The target is a DUF1284 domain-containing protein from Bacteroidota: MKIRIHHFFDIIRDFGIGKKISPHPYLHVYHKVAQYILENPDAGFEIVVESDAICDGCIHLVNSMCDDLITHRTDFISKEDFNNYIDKRIIKVCNIETGIVYTPRLLCEFANKYIENIELIYQGNDLEHTLLRKENVLKGLHYYSEKHGLGIKCRT

The starting design is an 89-residue minibinder: SIEELIEALRALLEVLEAQEEAVLEKLYEINDRFGWDDHRPQRGQQQPVSEEEIEEGARKFLEYKEQLREVVTKMARVRAMIEELEAQQ

In silico complex, binder last:
């Protein structure tokens, strides 16, 4: 199963929030992939910088690319371009390799690098949103580690 | 003149920016209730919603997202035209 790295951290963030993840109006399967990741710390995922398993059934998946737009910053219009940009920044900061299989357990080991550099990763986004993301990912990593008996310690 | 075309395009861009802002305000209200925007904070107190409210909210969400796509696409085209004309001067 393929996953964009930012989708993994979004799922951890939503777990930290305690958010009930329901079907989205775009008809993609984020809610199904999220449940699978939260329940299966040893499931295999190939890290990609392209449309992934979450995009299945999405009304904006056209020719294997997202045709949705973003408006939260003026230097990007294409959601596909923005997602690729963020994924590449996370990959670089965390020293993740694309095209190889990771587990959620292993991806949580990169979480300190993600947290330490989250303002750099999301530079240009709303700062309040980025800091709230940081808080919720930290909570989500704690909950995920506790739920599955992981020995991963997250620094605040 | 090229200058007159640029001025007309900038005036159009201002109209489009106002339209974008109006659509975004509707999407912010929907996001405050349903949380379907990954890039914006959900603000305000959330309350339980019925399935009927979810269905109506989803229809409105898709409608406003399409309006936003139309406006943003036009804005991008107008900005590109301005840049091209400015490069000819």
């Amino acid at each position: 199963m393929k996953i964009r790295i930012h989708h993994f951290f979004d799922i951890i963030r939503d777990f930290g929030i305690g958010k009930k993840i329901s079907p989205h109006p775009y008809l993609h399967v984020y809610h199904k992939v999220a449940q699978y990741i939260l329940e299966n710390p040893d499931a295999g995922f190939e890290i990609v910088v392209e449309s992934d398993a979450i995009c299945d059934g999405c009304i904006h998946l056209v020719n294997s690319m997202c045709d949705d737009l973003i408006t939260h910053r003026t230097d990007f219009i294409s959601k596909e371009d923005f997602n690729n940009y963020i994924d590449k920044r996370i990959i670089k900061v965390c020293n993740i390799e694309t095209g190889i299989v990771y587990t959620p357990r292993l991806l949580c080991e990169f979480a300190n690098k993600y947290i330490e550099n989250i303002e750099l990763i999301y530079q240009g986004n709303d700062l309040e949103h980025t800091l709230l993301r940081k808080e919720n990912v930290l909570k989500g990593l704690h909950y995920y580690s506790e739920k599955h008996g992981l020995g991963i310690k997250c620094r605040t | 003149s090229i200058e007159e075309l640029i001025e007309a395009l900038r005036a159009l861009l201002e109209v489009l920016e106002a339209q974008e802002e109006a659509v975004l305000e509707k999407l912010y209200e929907i996001n405050d209730r349903f949380g379907w925007d990954d890039h914006r904070p959900q603000r305000g107190q959330q309350q339980p919603v019925s399935e009927e409210e979810i269905e109506e909210g989803a229809r409105k969400f898709l409608e406003y997202k399409e309006q936003l796509r139309e406006v943003v696409t036009k804005m991008a085209r107008v900005r590109a035209m301005i840049e091209e004309l400015e490069a000819q001067q």

The site consists mostly of target loops. One carries His24, Pro25 and Tyr26, a run of rings covered by binder Trp36, Ala58, Phe61 and Leu62. Another, from Asp67 to His72, meets both binder helices and the long loop between them. That binder loop also reaches a target helix around His129. All structures and outcomes here come from a predictive model rather than measurement, and real binding may differ.

We begin with the starting sequence as the working design. With D38L, P41N, L62G and R69N in place, the binder is predicted to fall far short of it. No reliable pose emerges, so we reason from the old contacts. Glycine has no side chain to replace Leu62 against target Pro25 and Tyr26, and asparagine cannot keep Arg69's salt bridge to target Asp67. The other two mutations alter residues that touch target His129. Any of these could matter.

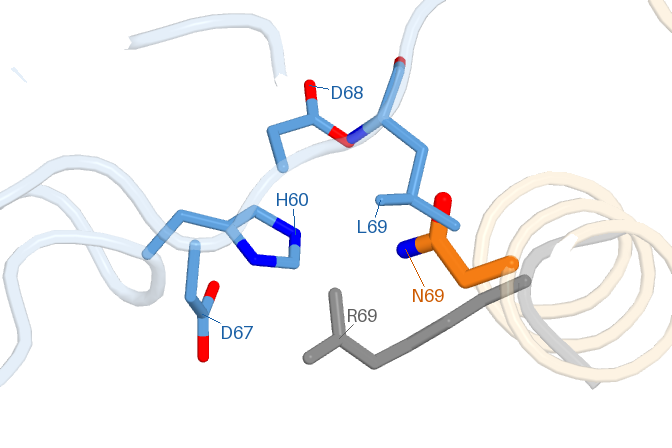
R69N overlaid on the earlier pose, with the old side chain gray, the new one orange and target His60, Asp67, Asp68 and Leu69 blue. These views use one predicted model apiece and draw its polar contacts as dashes; the text follows the consensus of the predictions, so the two can differ.

In round two, the A58Y and L62V variant is expected to bind much less strongly. Both original residues rest on target Pro25. Tyrosine may crowd a space that suits alanine, while valine shortens the reach toward target Tyr26, though the variant's placement is too uncertain to confirm either idea.

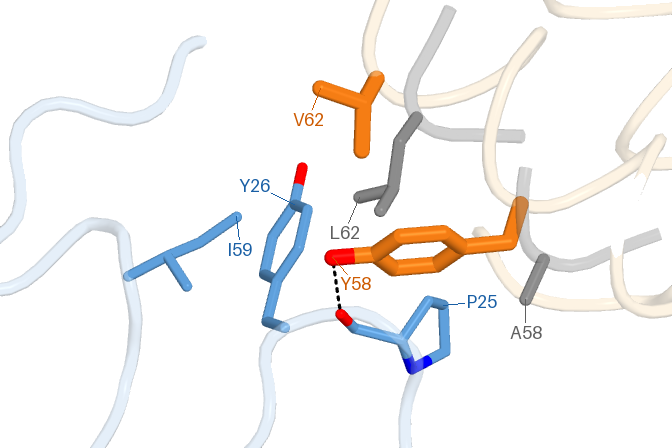
A58Y and L62V beside target Pro25, Tyr26 and Ile59.

Next we assess W36V with F61H; the binder is expected to do far worse than the working design. Trp36 and Phe61 both lay broad aromatic surfaces against target His24 and Pro25. A small valine and a more polar histidine plausibly weaken that cover, and the model finds no convincing way to dock the variant.

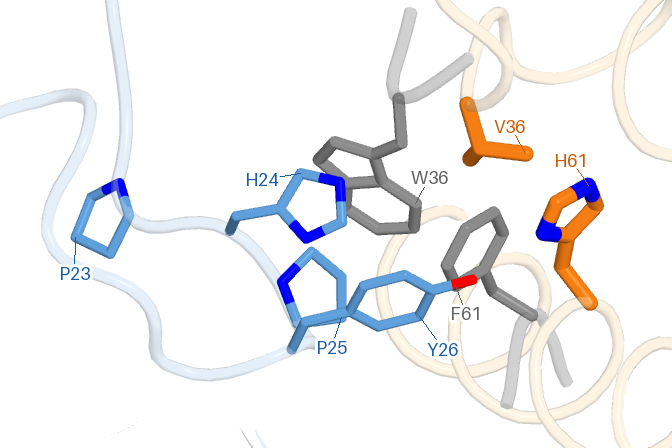
W36V and F61H with target Pro23, His24, Pro25 and Tyr26.

The computed outcome of H39R, F61Y, K65Y and A76Q is a greatly destabilized complex, with no dependable pose. Binder His39, which lies against target His72 and Phe82, trades its ring for a long charged chain, and Phe61 gains a hydroxyl that may be hard to accommodate. Binder Lys65 only grazes the target and Ala76 has no consistent contact, but neither mutation can be ruled out as a cause.

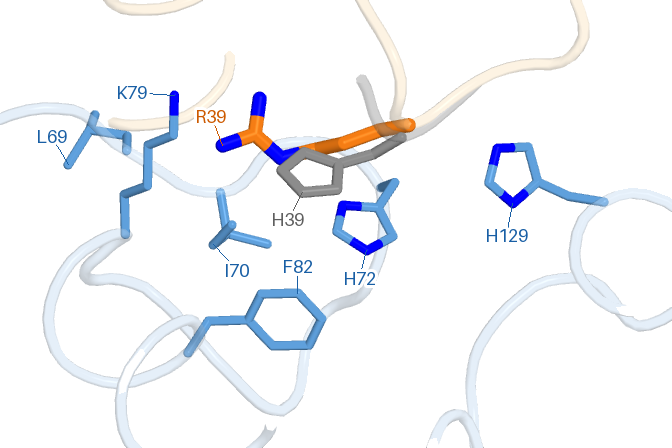
H39R among target Ile70, His72, Lys79, Phe82 and His129.

With W36L, D38N, H39L and R69Q in place, the binder underperforms the working design by a wide predicted margin. Its loop loses two rings, and neutral glutamine gives up the charge pairing with target Asp67. Neutralizing Asp38 might ease repulsion from target Asp10, but any benefit is hidden in a variant that cannot be placed reliably.

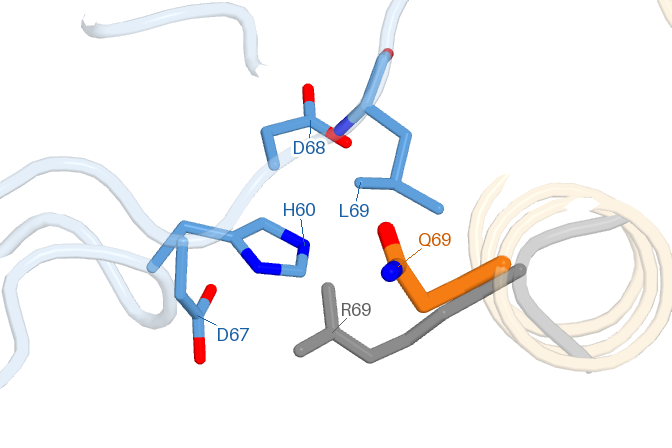
R69Q overlaid on the earlier pose, near target His60, Asp67, Asp68 and Leu69.

In round six, the V72I and A76L variant is predicted to bind more strongly. Both positions lie on the binder's second helix. Ile72 keeps valine's contact with target Leu69, while Leu76 reaches target Ile77, which alanine does not. Extending the hydrophobic contact is a likely explanation, although the mutations are not tested separately. This variant becomes the working design.

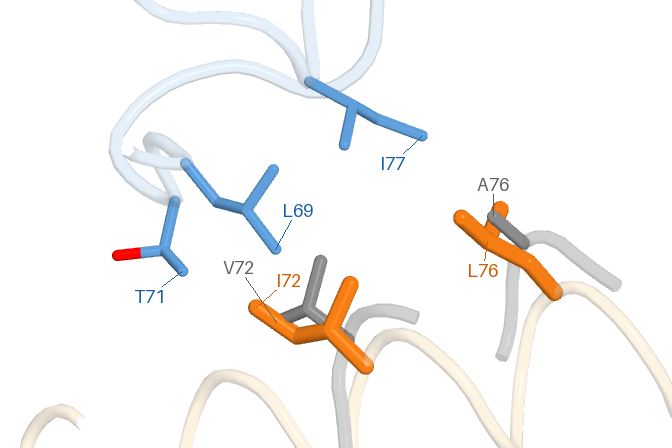
V72I and A76L facing target Leu69, Thr71 and Ile77.

We then assess H39Y with R43A; the binder is predicted to perform much like the working design. Tyr39 retains the contacts with target His72 and Phe82, adds Ile70 and Lys79, and hydrogen bonds through its backbone to His129. More contacts, then, need not mean a better design. Binder Arg43, initially paired with target Glu128, has no regular partner at this stage, and neither does alanine. Neither mutation is kept.

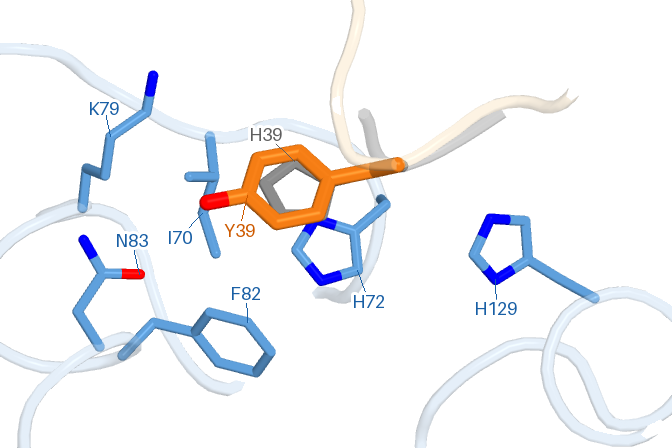
H39Y with target Ile70, His72, Lys79, Phe82 and His129.

The modelled outcome of E25Q, H39Y, Q46T and M81R is a complex of about the same stability. Binder positions 25, 46 and 81 make no lasting target contact before or after. Tyr39 packs as in the previous round, now with a hydrogen bond to target Asn83. Binder Pro41 also gains contact with target Leu132, and Arg43 pairs with target Glu128. These additions bring no evident advantage, so the working design stands.

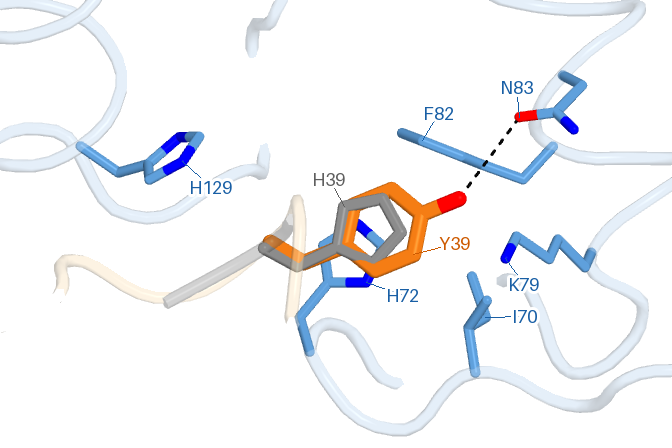
H39Y with target His72, Lys79, Phe82 and Asn83.

With L24Y, D38L, H39M and F61L in place, the binder is expected to trail the working design badly, and its pose is unresolved. Although close to target Asp10, Asp38 in the working design forms salt bridges with target Arg13 and Arg133, so leucine puts a nonpolar group among charges. Binder positions 39 and 61 also lose their rings, while position 24 gains bulk near target Thr71.

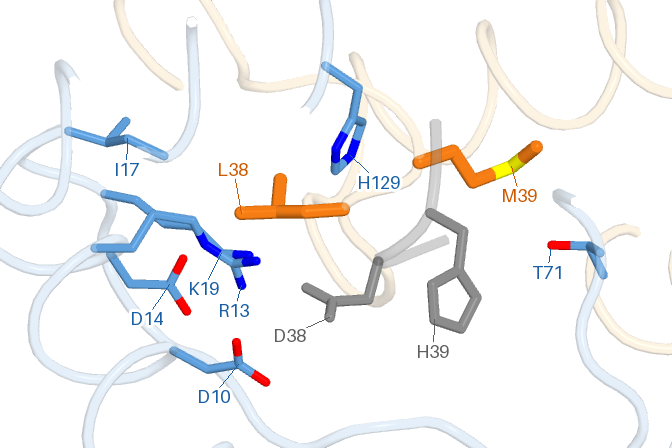
D38L and H39M near target Asp10, Arg13, Thr71 and His129.

In round ten, the E20K, P41M, Q42S and Q46D variant is predicted to bind more tightly. Where Pro41 touches only target His129, the flexible methionine spreads across Arg13, Ile17, His129, Leu132 and Arg133. Note that arginine's carbon chain can serve as a packing surface. The other new residues contact the target lightly at most.

Neighbouring contacts change too. Binder Trp36 gains hydrogen bonds to target Ser22 and the Pro23 backbone. Binder Asp38 pairs with target Lys79 and escapes Asp10, giving up its salt bridge to Arg13 and its backbone bond to His129. Met41 is a plausible contributor, but the gain belongs to the set, and all four mutations enter the working design.

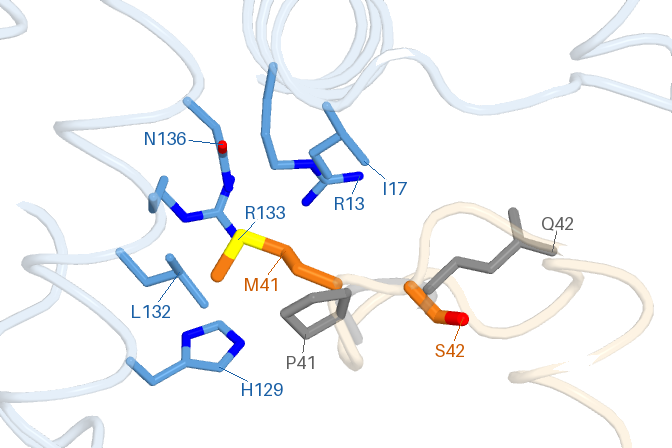
P41M and Q42S, with the old binder overlaid on the new pose, near target Arg13, Ile17, His129, Leu132 and Arg133.

Assessing W36F with L62R, we find a binder predicted to be far poorer than the working design. Phenylalanine lacks tryptophan's ring NH, and position 36 loses its hydrogen bonds to target Ser22 and Pro23 along with its packing against His24. Arg62 bonds to the target Pro25 backbone and reaches Ile59 but leaves Tyr26. The binder shifts, and its Asp38 trades target Lys79 for Arg13, ending up near the like charges of Asp10 and Asp14.

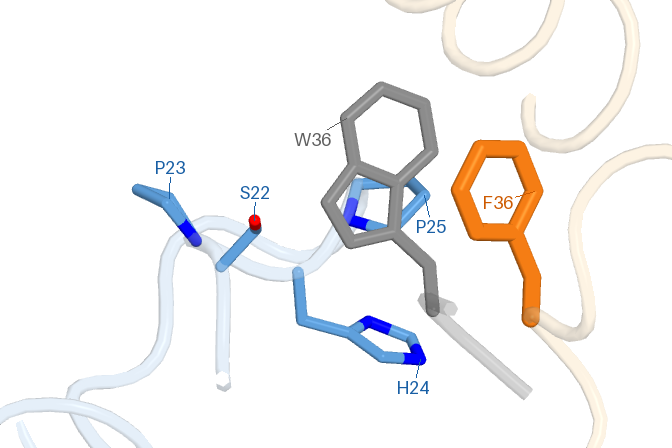
W36F beside target Ser22, Pro23, His24 and Pro25.

The expected outcome of W36Q and D46Y is a much less stable complex, with no trustworthy pose. Glutamine can donate hydrogen bonds but cannot reproduce a flat indole against target His24 and Pro25. Since Asp46 only brushes target Lys20, suspicion falls mainly on the lost tryptophan, though this round does not isolate it.

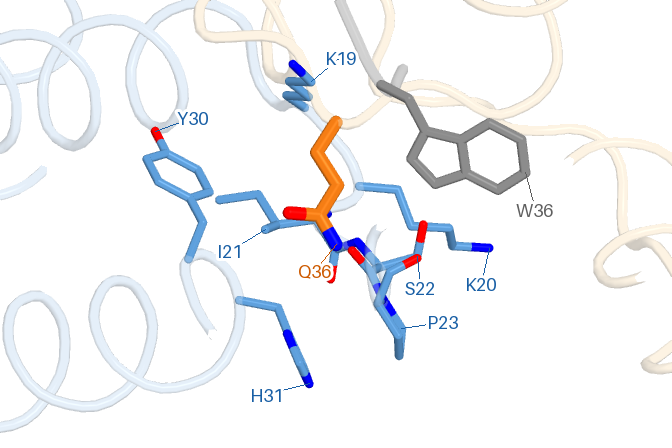
W36Q overlaid on the earlier pose, near target Lys19, Lys20, Ser22 and Pro23.

With L24Y, R43E, D46L and F61L in place, the binder does far worse than the working design in the model, which cannot settle on a placement. Arg43 now lies against target Ile17 and shares a backbone hydrogen bond with Lys20, an arrangement glutamate might disturb. L24Y and F61L also appear in round nine, so crowding at target Thr71 or thinner cover over His24 to Tyr26 could be a common cause.

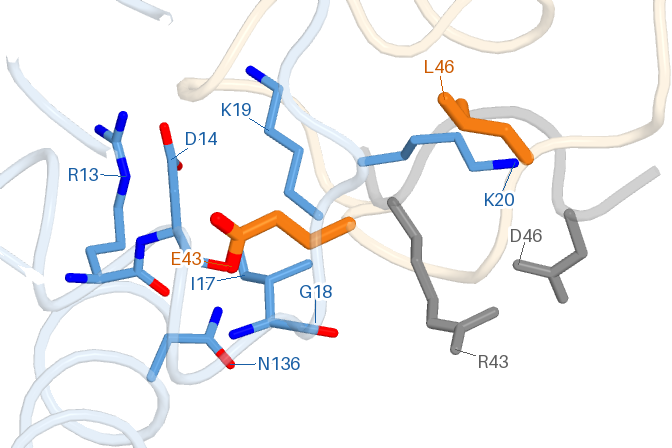
R43E and D46L overlaid on the earlier pose, near target Arg13, Asp14, Ile17 and Lys20.

In round fourteen, the H39Y and Q45S variant is expected to bind about as strongly as the working design. Tyrosine preserves the packing against target His72 and His129 and the backbone bond to His129, but drops histidine's side-chain hydrogen bond. Position 45 loses a faint contact with target Lys20, while binder Arg43 gains a bond to the target Gly18 backbone. The mutations are not carried forward.

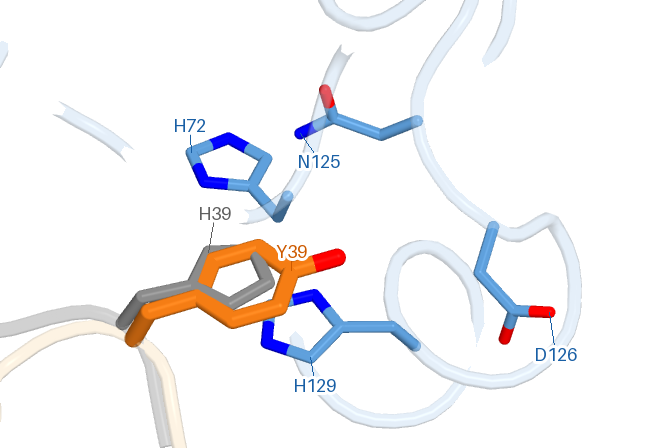
H39Y with target His72, Asn125, Asp126 and His129.

We next assess Y28N with M41I; the binder is predicted to roughly match the working design, which is retained. Position 28 has no stable target contact in either form. Ile41 holds target His129 and Leu132 and adds Glu128, but leaves Arg13, Ile17 and Arg133. The pose moves, Trp36 loses its bonds to target Ser22 and Pro23, and Asp38 regains target Arg13. The contacts do not readily explain why this costs so little.

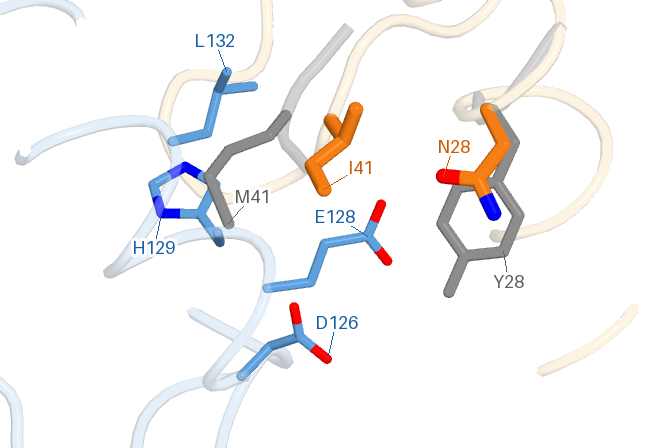
M41I and Y28N, with the old binder overlaid on the new pose, and target Asp126, Glu128, His129 and Leu132.

The best design overall comes from round ten, carries E20K, P41M, Q42S, Q46D, V72I and A76L, and is predicted to be far better than the start, with a confidently modelled interface: SIEELIEALRALLEVLEAQKEAVLEKLYEINDRFGWDDHRMSRGQDQPVSEEEIEEGARKFLEYKEQLREVITKMLRVRAMIEELEAQQ

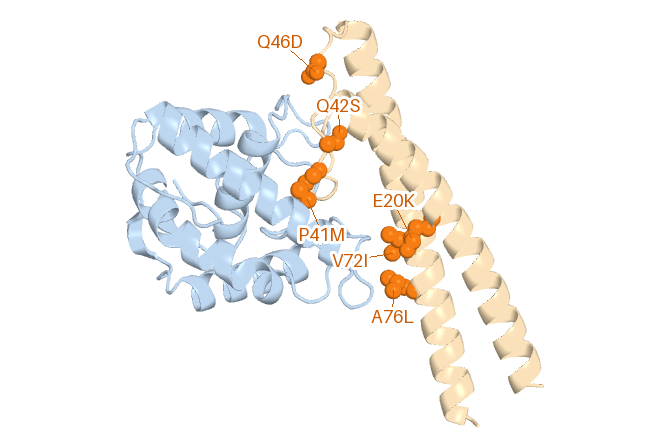
The final complex, with the target pale blue, the binder pale orange and side chains that differ from the start as orange spheres.

What does this target want from a binder? The predictions favor close cover of target His24 to Tyr26, supplied by tryptophan at binder position 36, phenylalanine at 61, leucine at 62 and a small alanine at 58. Along the second helix they favor arginine at 69, bonding to the target Asp67 backbone, and the hydrophobic pair Ile72 and Leu76 against target Leu69 and Ile77. Binder Leu24 and Leu68 cover target Thr71. In the binder loop, they favor aspartate at 38 near the target's basic residues, histidine or tyrosine at 39, and methionine or isoleucine at 41 against target His129 and Leu132.

The predictions argue against replacing binder Trp36, Phe61 or Leu62, enlarging Leu24 or Ala58, and removing the charge of Asp38 or Arg69. Each change appears only alongside other mutations, so the individual warnings are inferences, but every variant containing one is predicted to bind far less well.